Designing a nanobody against 2-oxo-4-hydroxy-4-carboxy-5-ureidoimidazoline decarboxylase

The target, from Pseudomonadota: MDLPTLNGLDRAEFIDVLGGVFEHAPWVAEAAWTARPFASVDALHEAMLGAVRAAPEERQMALLRGHPELAGQEAQEGVLTAESTGEQNRLGFTRLSRDEFDLMQRINAAYREKFDMPCIVALRLHPTRQSVQAEMQRRLALTRDEEIDNNLDQVGHITRGRLDQILAG

The starting nanobody, numbered sequentially along its chain: EVQLVESGGGLVQPGGSLRLSCAASGGTSSTYVMGWFRQAPGKEREFVAAIDRLFSITAYADSVKGRFTISADNSKNTAYLQMNSLKPEDTAVYYCAKKRGYRFRDWGQGTLVTVSS

Structure prediction before any mutation:
């Protein structure tokens, strides 16, 4: 879909196309619709991030808590969206050895215990699985306020990639 | 280094209106989100409204939705809160806040709004 076509959609169609860009948070697309028309994909994405930035903390936390865990139960059971599955497959997170899977479960559990949200990492920004694991372990040492910012920033990278795919074709 | 200065508070009767202003100065001007919080005596500070000034995208607490309107004048680096149909429950010190990243990190000193008959 191209940008002129997107700008011409009615509200229901717009939300239908973009409502899944943010995991389980169609309200982001609903809020961004008010900033139509968009001059670029950058402008569209920044409007969506503007909705997230303007949202109260409880909505931001709901968005974060609804995001799938890296190498989590959903990934091993094949329940992820195509975008989530493809990102994790490239780095091998959907086919871990038992020892690696156990390590990832310990990291995910420690992060969720400390911060009450999943550790979100934009996988396409990482060349290796080890780079991702190192980031997650480093972030375990940070504060809750820092990690809310880091997680939302990662969501920004993930959602931009999804927008680029929607508007590429 | 960022300063936020609230104004426009005062005493008003139930059903009345007030307009709060928050002028921002200092620091590097890369923030897009300004907002308002309030704190009644003996209660925790609560979110009221926020605006992303780049796209004029707003969010409101359920308790004020339909009665309060947040806006911004980017040329003056100022946010406004138009408060209509005020109730005694709206009595609080109102704080202007500005985000860095996704979190409110800069705060004003507050302006008192009292709604009583």
């Amino acid at each position: 879909m191209d940008l002129p076509t997107l700008n011409g959609l009615d509200r229901a169609e717009f939300i239908d196309v973009l409502g899944g860009v943010f995991e389980h948070a169609p309200w982001v697309a609903e809020a961004a619709w008010t900033a139509r028309p968009f001059a670029s994909v950058d402008a569209l994405h920044e409007a969506m991030l503007g909705a997230v930035r303007a949202a109260p903390e409880e909505r931001q936390m709901a968005l974060l808590r609804g995001h799938p865990e890296l190498a989590g139960q959903e990934a091993q059971e094949g329940v992820l969206t195509a975008e989530s599955t493809g990102e994790q497959n490239r780095l091998g997170f959907t086919r871990l050895s038992r020892d690696e899977f156990d390590l990832m479960q310990r990291i995910n559990a420690a992060y969720r215990e400390k911060f009450d949200m999943p550790c979100i990492v934009a996988l396409r920004l990482h060349p290796t699985r080890q780079s991702v694991q190192a980031e997650m372990q480093r972030r375990l040492a940070l504060t809750r306020d820092e990690e809310i910012d880091n997680n939302l920033d990662q969501v920004g990278h993930i959602t931009r990639g999804r927008l680029d795919q929607i508007l590429a074709g | 280094e960022v300063q936020l200065v609230e104004s426009g508070g005062g005493l008003v009767q139930p059903g009345g209106s007030l307009r709060l202003s928050c002028a921002a100065s200092g620091g590097t001007s890369s923030t897009y989100v300004m907002g308002w919080f309030r704190q009644a005596p003996g209660k925790e500070r609560e979110f009221v409204a926020a605006i992303d000034r780049l796209f004029s995208i707003t969010a409101y607490a359920d308790s004020v939705k339909g009665r309060f309107t947040i806006s911004a004048d980017n040329s003056k680096n100022t946010a406004y809160l138009q408060m209509n149909s005020l109730k005694p429950e709206d009595t609080a010190v109102y704080y202007c806040a500005k985000k860095r990243g996704y979190r409110f990190r800069d705060w004003g000193q507050g302006t008192l709004v009292t709604v009583s008959s």

Nothing here is measured in a lab: the structures are computed, and each effect is judged by a predicted score for the interface.

1. What happens with the binder replacements I57L and K99W? In CDR2, I57 rests on target A47 and A51, while K99 in CDR3 lies against target R53 and hydrogen-bonds to its backbone. The design is inferior by the score, so the start remains the running best. No reliable pose emerges, and either replacement could be responsible.

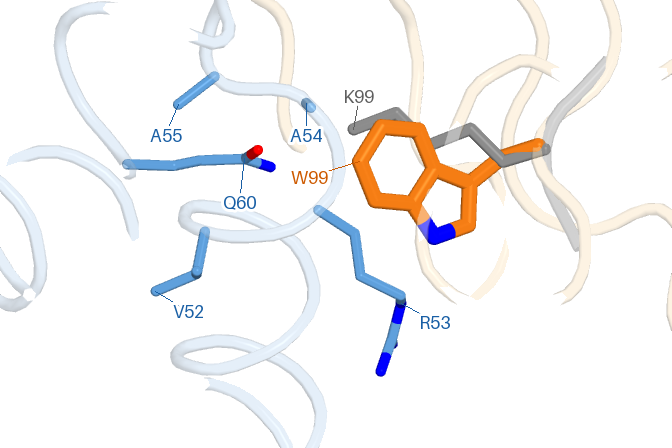
K99W overlaid on the earlier pose near target R53 and A55, with the old side chain gray, the new one orange and target residues blue. These views use one predicted model apiece and draw its polar contacts as dashes; the text goes by what most predictions agree on, which may be fewer bonds.

2. How do F55H and T58V fare in CDR2? F55 covers target A35, A43, E46 and A47, and T58 has no lasting contact. Predicted binding is probably weaker, and neither is kept. The binder cannot be placed with confidence; a smaller, more polar ring may suit those alanines less, but F55H is not tested alone.

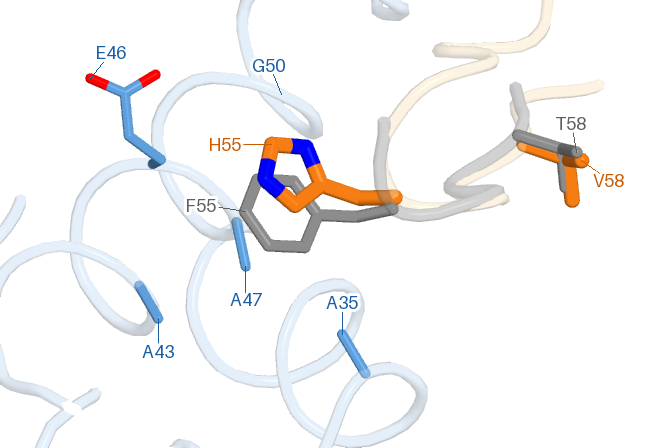
F55H and T58V, with target A35, A43, E46 and A47.

3. What does I57F do by itself, where isoleucine touches target A47 and A51? It is predicted to boost binding greatly and becomes the running best. The ring adds target A31, A35 and G50, plausibly because such small residues leave room for a broad nonpolar face. Nearby, binder V33 gains target A54, A59 shifts from A54 to P56, and binder F47 and A50 lose their contacts.

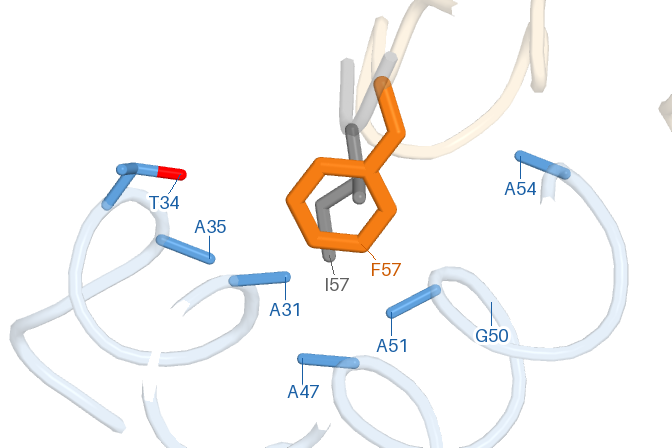
I57F, with target A31, A35, A47, G50 and A51.

4. Suppose M34R, F57I, K99V and Y102W come together? M34 in CDR1 makes no regular contact, F57 covers the alanine patch, and K99 bonds to the backbone of target R53 and A55. Y102 lies on target V52, R53 and L152, with backbone hydrogen bonds to Q60 and D149. The calculation strongly disfavors the set, which is dropped. There is no dependable pose. Position 34 usually faces a nanobody's core, where arginine would be costly, but that is only a suspicion.

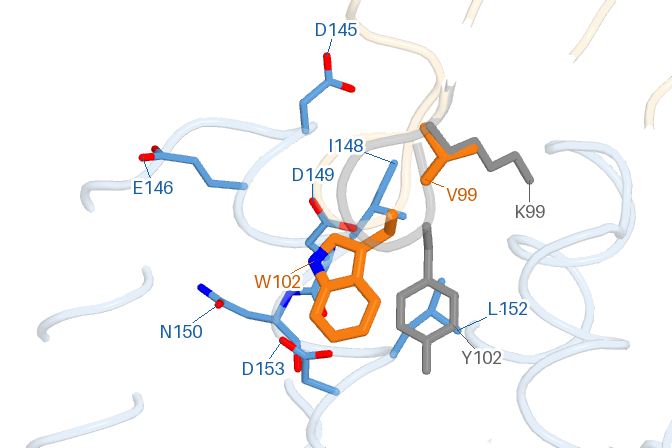
Y102W and K99V overlaid on the earlier pose, with target D149, L152 and D153.

5. What about T31R with Y102W? T31 in CDR1 only grazes target R53, and Y102 in CDR3 sits on V52, R53 and L152. This design is superior by the score, and both replacements enter the running best. R31 forms a salt bridge with target E46, though it also nears the like-charged R53. W102 adds target L49 and a hydrogen bond to D153, while binder R103 stops packing on E57. Charge pairing and the larger ring may each contribute.

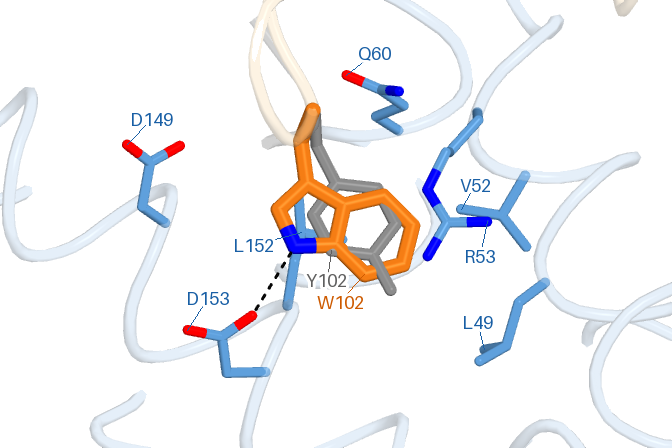
Y102W, with target L49, V52, R53, L152 and D153.

6. Where do A50V and F55Y lead? Binder A50 just brushes target A54, and F55 lies over A35, E46 and A47. Predicted binding is much weaker, and the running best stands. No trustworthy pose is found. Extra bulk at either position might crowd a close fit, but the two cannot be separated.

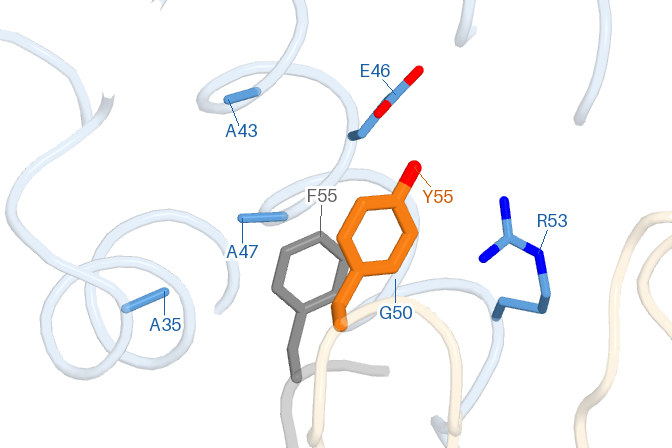
F55Y, with target A35, A43, E46 and A47.

7. What follows from D52A in CDR2, where the aspartate now packs only against target G50? The replacement is predicted to diminish binding and is left out. Alanine scarcely reaches target G50 and A54, which suggests it is too short to fill the space above the glycine.

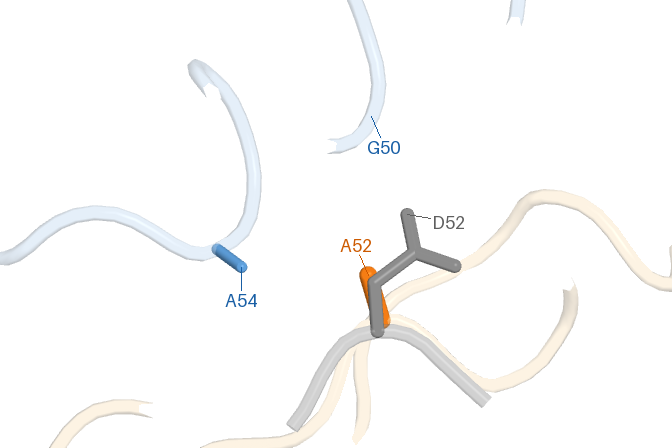
D52A, with target G50 and A54.

8. And D52F, replacing the same aspartate over target G50? The calculation favors it, making it the running best. Phenylalanine keeps the G50 contact, and the backbone of binder G101 gains a hydrogen bond to target R53. Glycine leaves its stretch of helix exposed, and a flat ring probably covers it more fully.

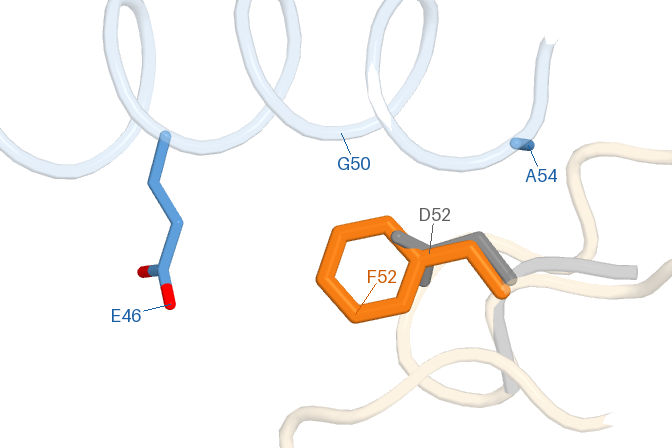
D52F, with target E46, G50 and A54.

9. How does the binder respond to V33T, F52D, L54F and W102Y? V33 contacts target R53 and A54, F52 covers G50, and L54 skims E46. W102 lies on target V52, R53, D149 and L152 and bonds to D153. The design is far inferior by the score and is set aside. T33 hardly meets its partners, F54 finds none, and Y102 lacks the D153 bond. Binder F57 also loses target A35, and G101 its hydrogen bond. Several losses may be adding up.

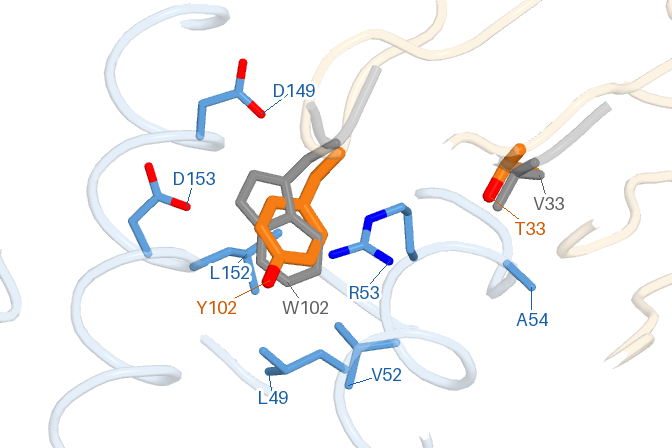
W102Y and V33T, with target V52, R53, A54, L152 and D153.

10. What does F57I do now, with the ring spread across target A31, A35, A47, G50 and A51? Predicted binding is stronger, so isoleucine returns to the running best. I57 touches only A47 and A51, and binder A59 loses target P56. However, binder A50 gains target A54, F52 gains E46, and F55 gains A43. Why the opposite verdict to design 3? The binder has since acquired R31, F52 and W102, and with a ring at 52, a smaller residue at 57 may let CDR2 settle better.

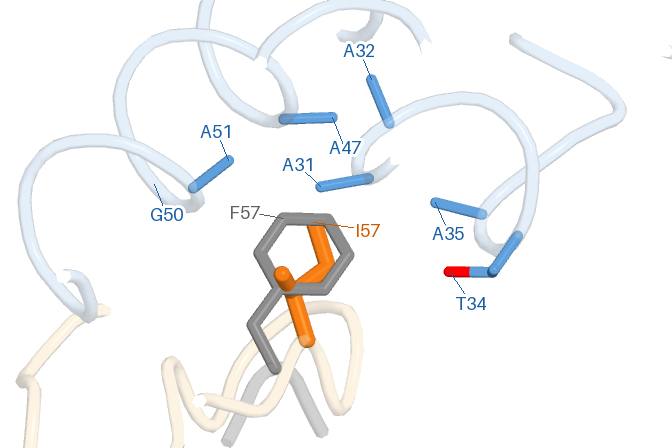
F57I, with target A31, A35, A47, G50 and A51.

11. What is the effect of F52A, given that F52 rests on target E46 and G50? It is disfavored by the calculation, and phenylalanine stays. Alanine retains G50 but cannot reach E46. Together with designs 7 and 8, this suggests that the site rewards coverage by a larger side chain.

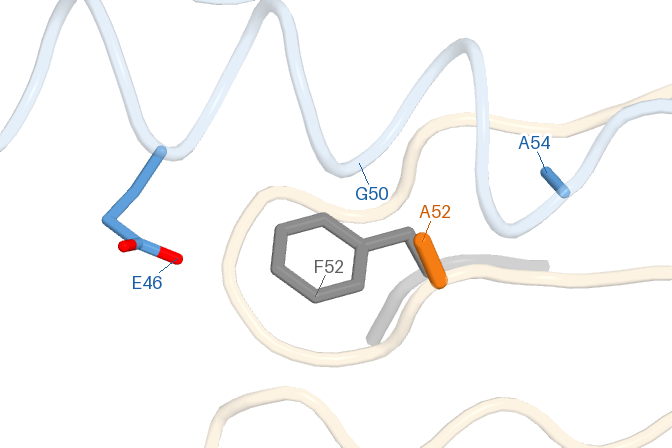
F52A, with target E46, G50 and A54.

12. What comes of F52S, G101Y, W102E and R105G? F52 covers target E46 and G50, G101 bonds to R53, W102 lies between V52 and L152, and R105 pairs with D149. The set is predicted to diminish binding sharply and is discarded. No convincing pose remains. Losing two rings and a positive charge while placing glutamate near target aspartates could explain this, though no single cause is isolated.

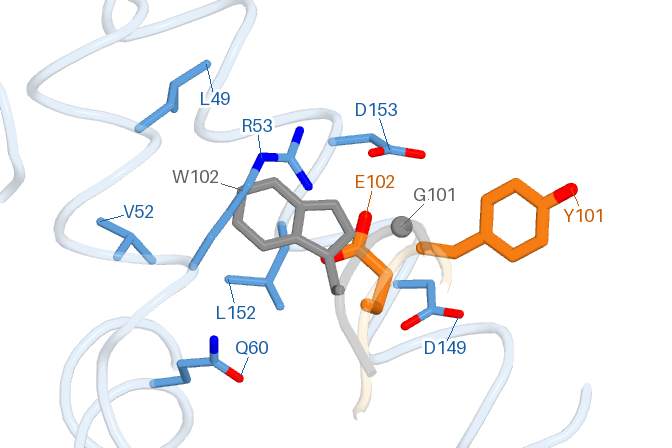
W102E and G101Y overlaid on the earlier pose, with target V52, R53, D149, L152 and D153.

13. What about F55K, at the ring that spans target A35, A43, E46 and A47? Predicted binding is far weaker, so F55 is retained. Lysine touches only A35 and A47 and forms no salt bridge with E46, although binder K99 gains a bond to the backbone of target A55. This mostly nonpolar patch seems to prefer a broad ring to a slender, charged chain.

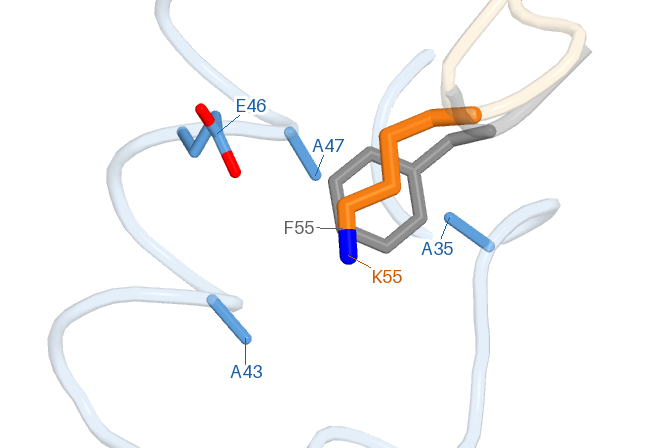
F55K, with target A35, A43, E46 and A47.

14. How do the binder replacements S30I, R53T, L54A and K99V turn out? Binder S30 and R53 have no stable contacts, L54 leans on target E46, and K99 bonds to the backbone of target R53. The design is superior by the score, and all four join the running best. V99 packs against target R53, while the other three make no steady contact. W102 gains target L49 and a backbone bond to Q60, R103 trades packing on D145 for I148, and A59 loses target A54. CDR3 may be seated better, but the credit cannot be divided.

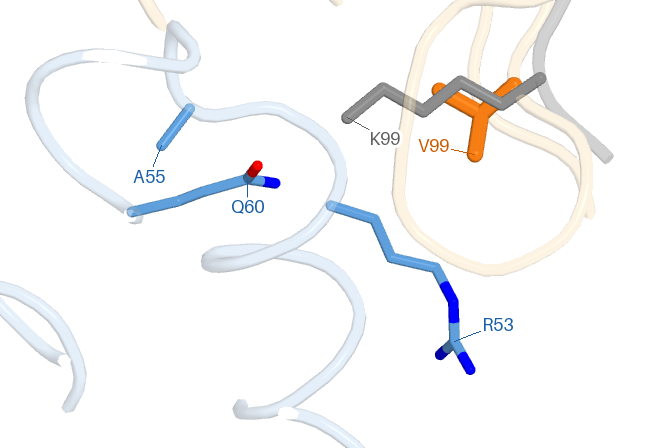
K99V, with target R53, A55 and Q60.

15. What does R31K change, when R31 both packs against target E46 and forms a salt bridge with it? The calculation disfavors lysine, and arginine stays. K31 holds no steady contact, and binder R105 loses its salt bridge to target D145. Charge alone appears insufficient; arginine's reach and broad, flat tip probably matter.

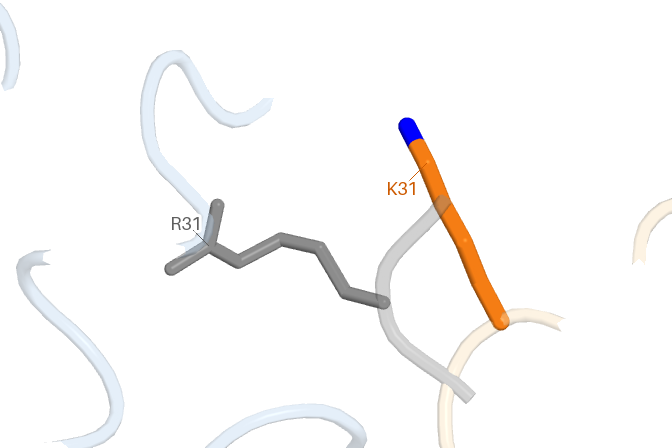
R31K, with the old binder overlaid on the new pose and no target residue close enough to draw.

16. How does R103N fare in CDR3? R103 forms salt bridges with target D145 and D149, bonds to the D145 backbone and lies along I148. The design is greatly inferior by the score and is not adopted. Asparagine manages only a hydrogen bond to D149. Elsewhere, binder F55 loses target A43, I57 loses A35, and V99 loses R53. A long, positive side chain at this acidic patch likely steadies the whole interface.

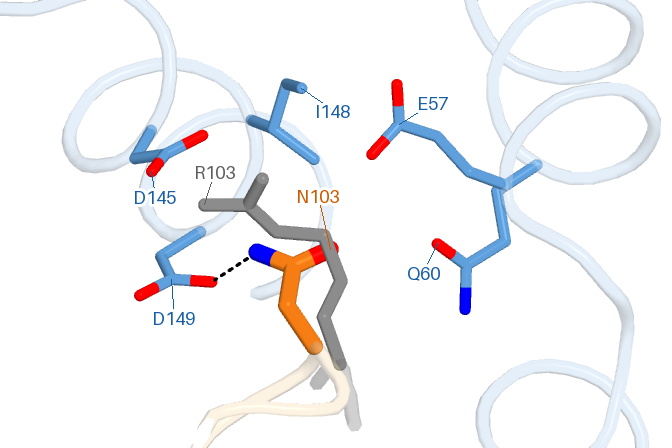
R103N, with target D145, I148 and D149.

17. What happens with F55L and I57Y? F55 spans target A35, A43, E46 and A47, while I57 meets A35, A47 and A51. The pair is predicted to diminish binding substantially and is rejected. L55 keeps only A35 and A47, and Y57 shifts to target A31, A51 and A54. Binder R31 loses its salt bridge to target E46, and F52 its packing there. Either replacement may have unsettled the group around that glutamate.

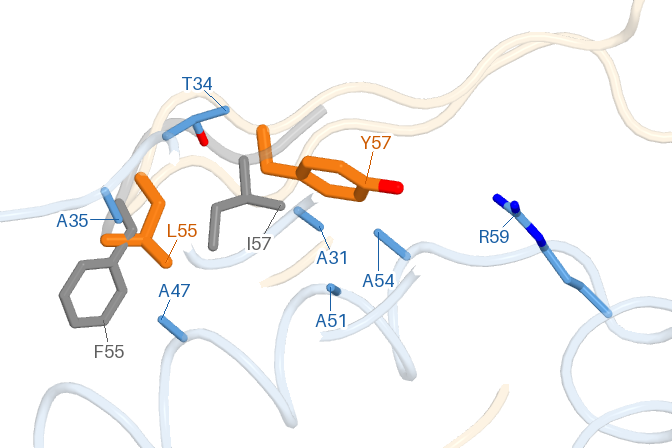
I57Y and F55L, with target A31, A35, A47, A51 and A54.

18. Where do R31I, V33Y, F52Y and R103N take the binder? R31 and F52 share target E46, F52 also covers G50, V33 touches R53 and A54, and R103 pairs with D145 and D149. Predicted binding is much weaker, leaving the running best unchanged. No credible pose appears. R103N was costly alone and may suffice to explain this, so little can be concluded about the others.

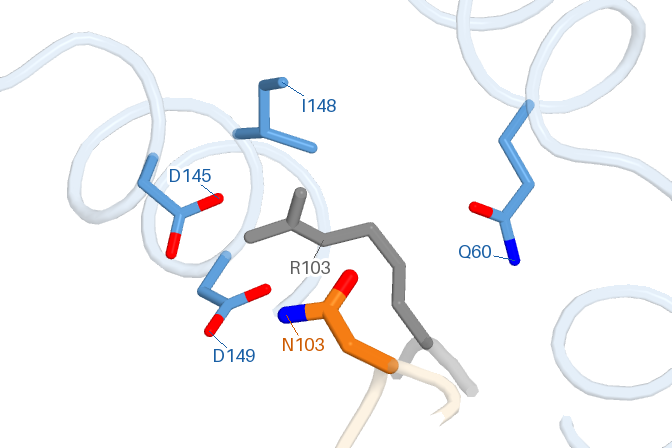
R103N overlaid on the earlier pose, with target D145, I148 and D149.

The best overall is design 14, which has a confidently predicted interface and is far superior to the start by the score. It carries S30I, T31R, D52F, R53T, L54A, K99V and Y102W: EVQLVESGGGLVQPGGSLRLSCAASGGTSIRYVMGWFRQAPGKEREFVAAIFTAFSITAYADSVKGRFTISADNSKNTAYLQMNSLKPEDTAVYYCAKVRGWRFRDWGQGTLVTVSS

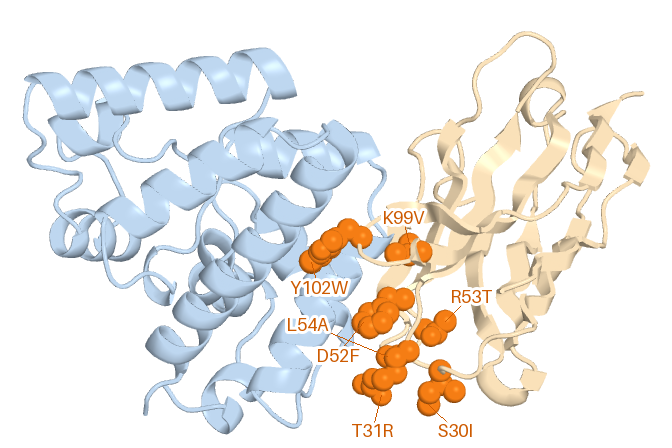
The final complex, with the target pale blue, the binder pale orange and side chains that differ from the start as orange spheres.

So what does this target want from a binder? On its alanine-rich helical surface, the predictions favor nonpolar cover from CDR2: F55 over target A35, A43, E46 and A47, F52 over E46 and G50, and I57 over A35, A47 and A51. Position 57 depends on context, with phenylalanine favored early and isoleucine once R31, F52 and W102 are present.

At the acidic sites, the predictions favor arginine, with binder R31 meeting target E46 and R103 meeting D145 and D149, joined there by R105. Between the two regions, binder W102 lies on target L49, V52, R53 and L152 and hydrogen-bonds to D153, while V33, V99 and the G101 backbone hold target R53. The support for W102 and V99 comes only from combined replacements.

The calculation argues against alanine or aspartate at binder position 52, lysine at 31 or 55, and asparagine at 103. Every design that gives up F55 is disfavored, one of them tentatively. What the predictions favor is close nonpolar packing on the target's small residues, flanked by arginines that reach its carboxylates.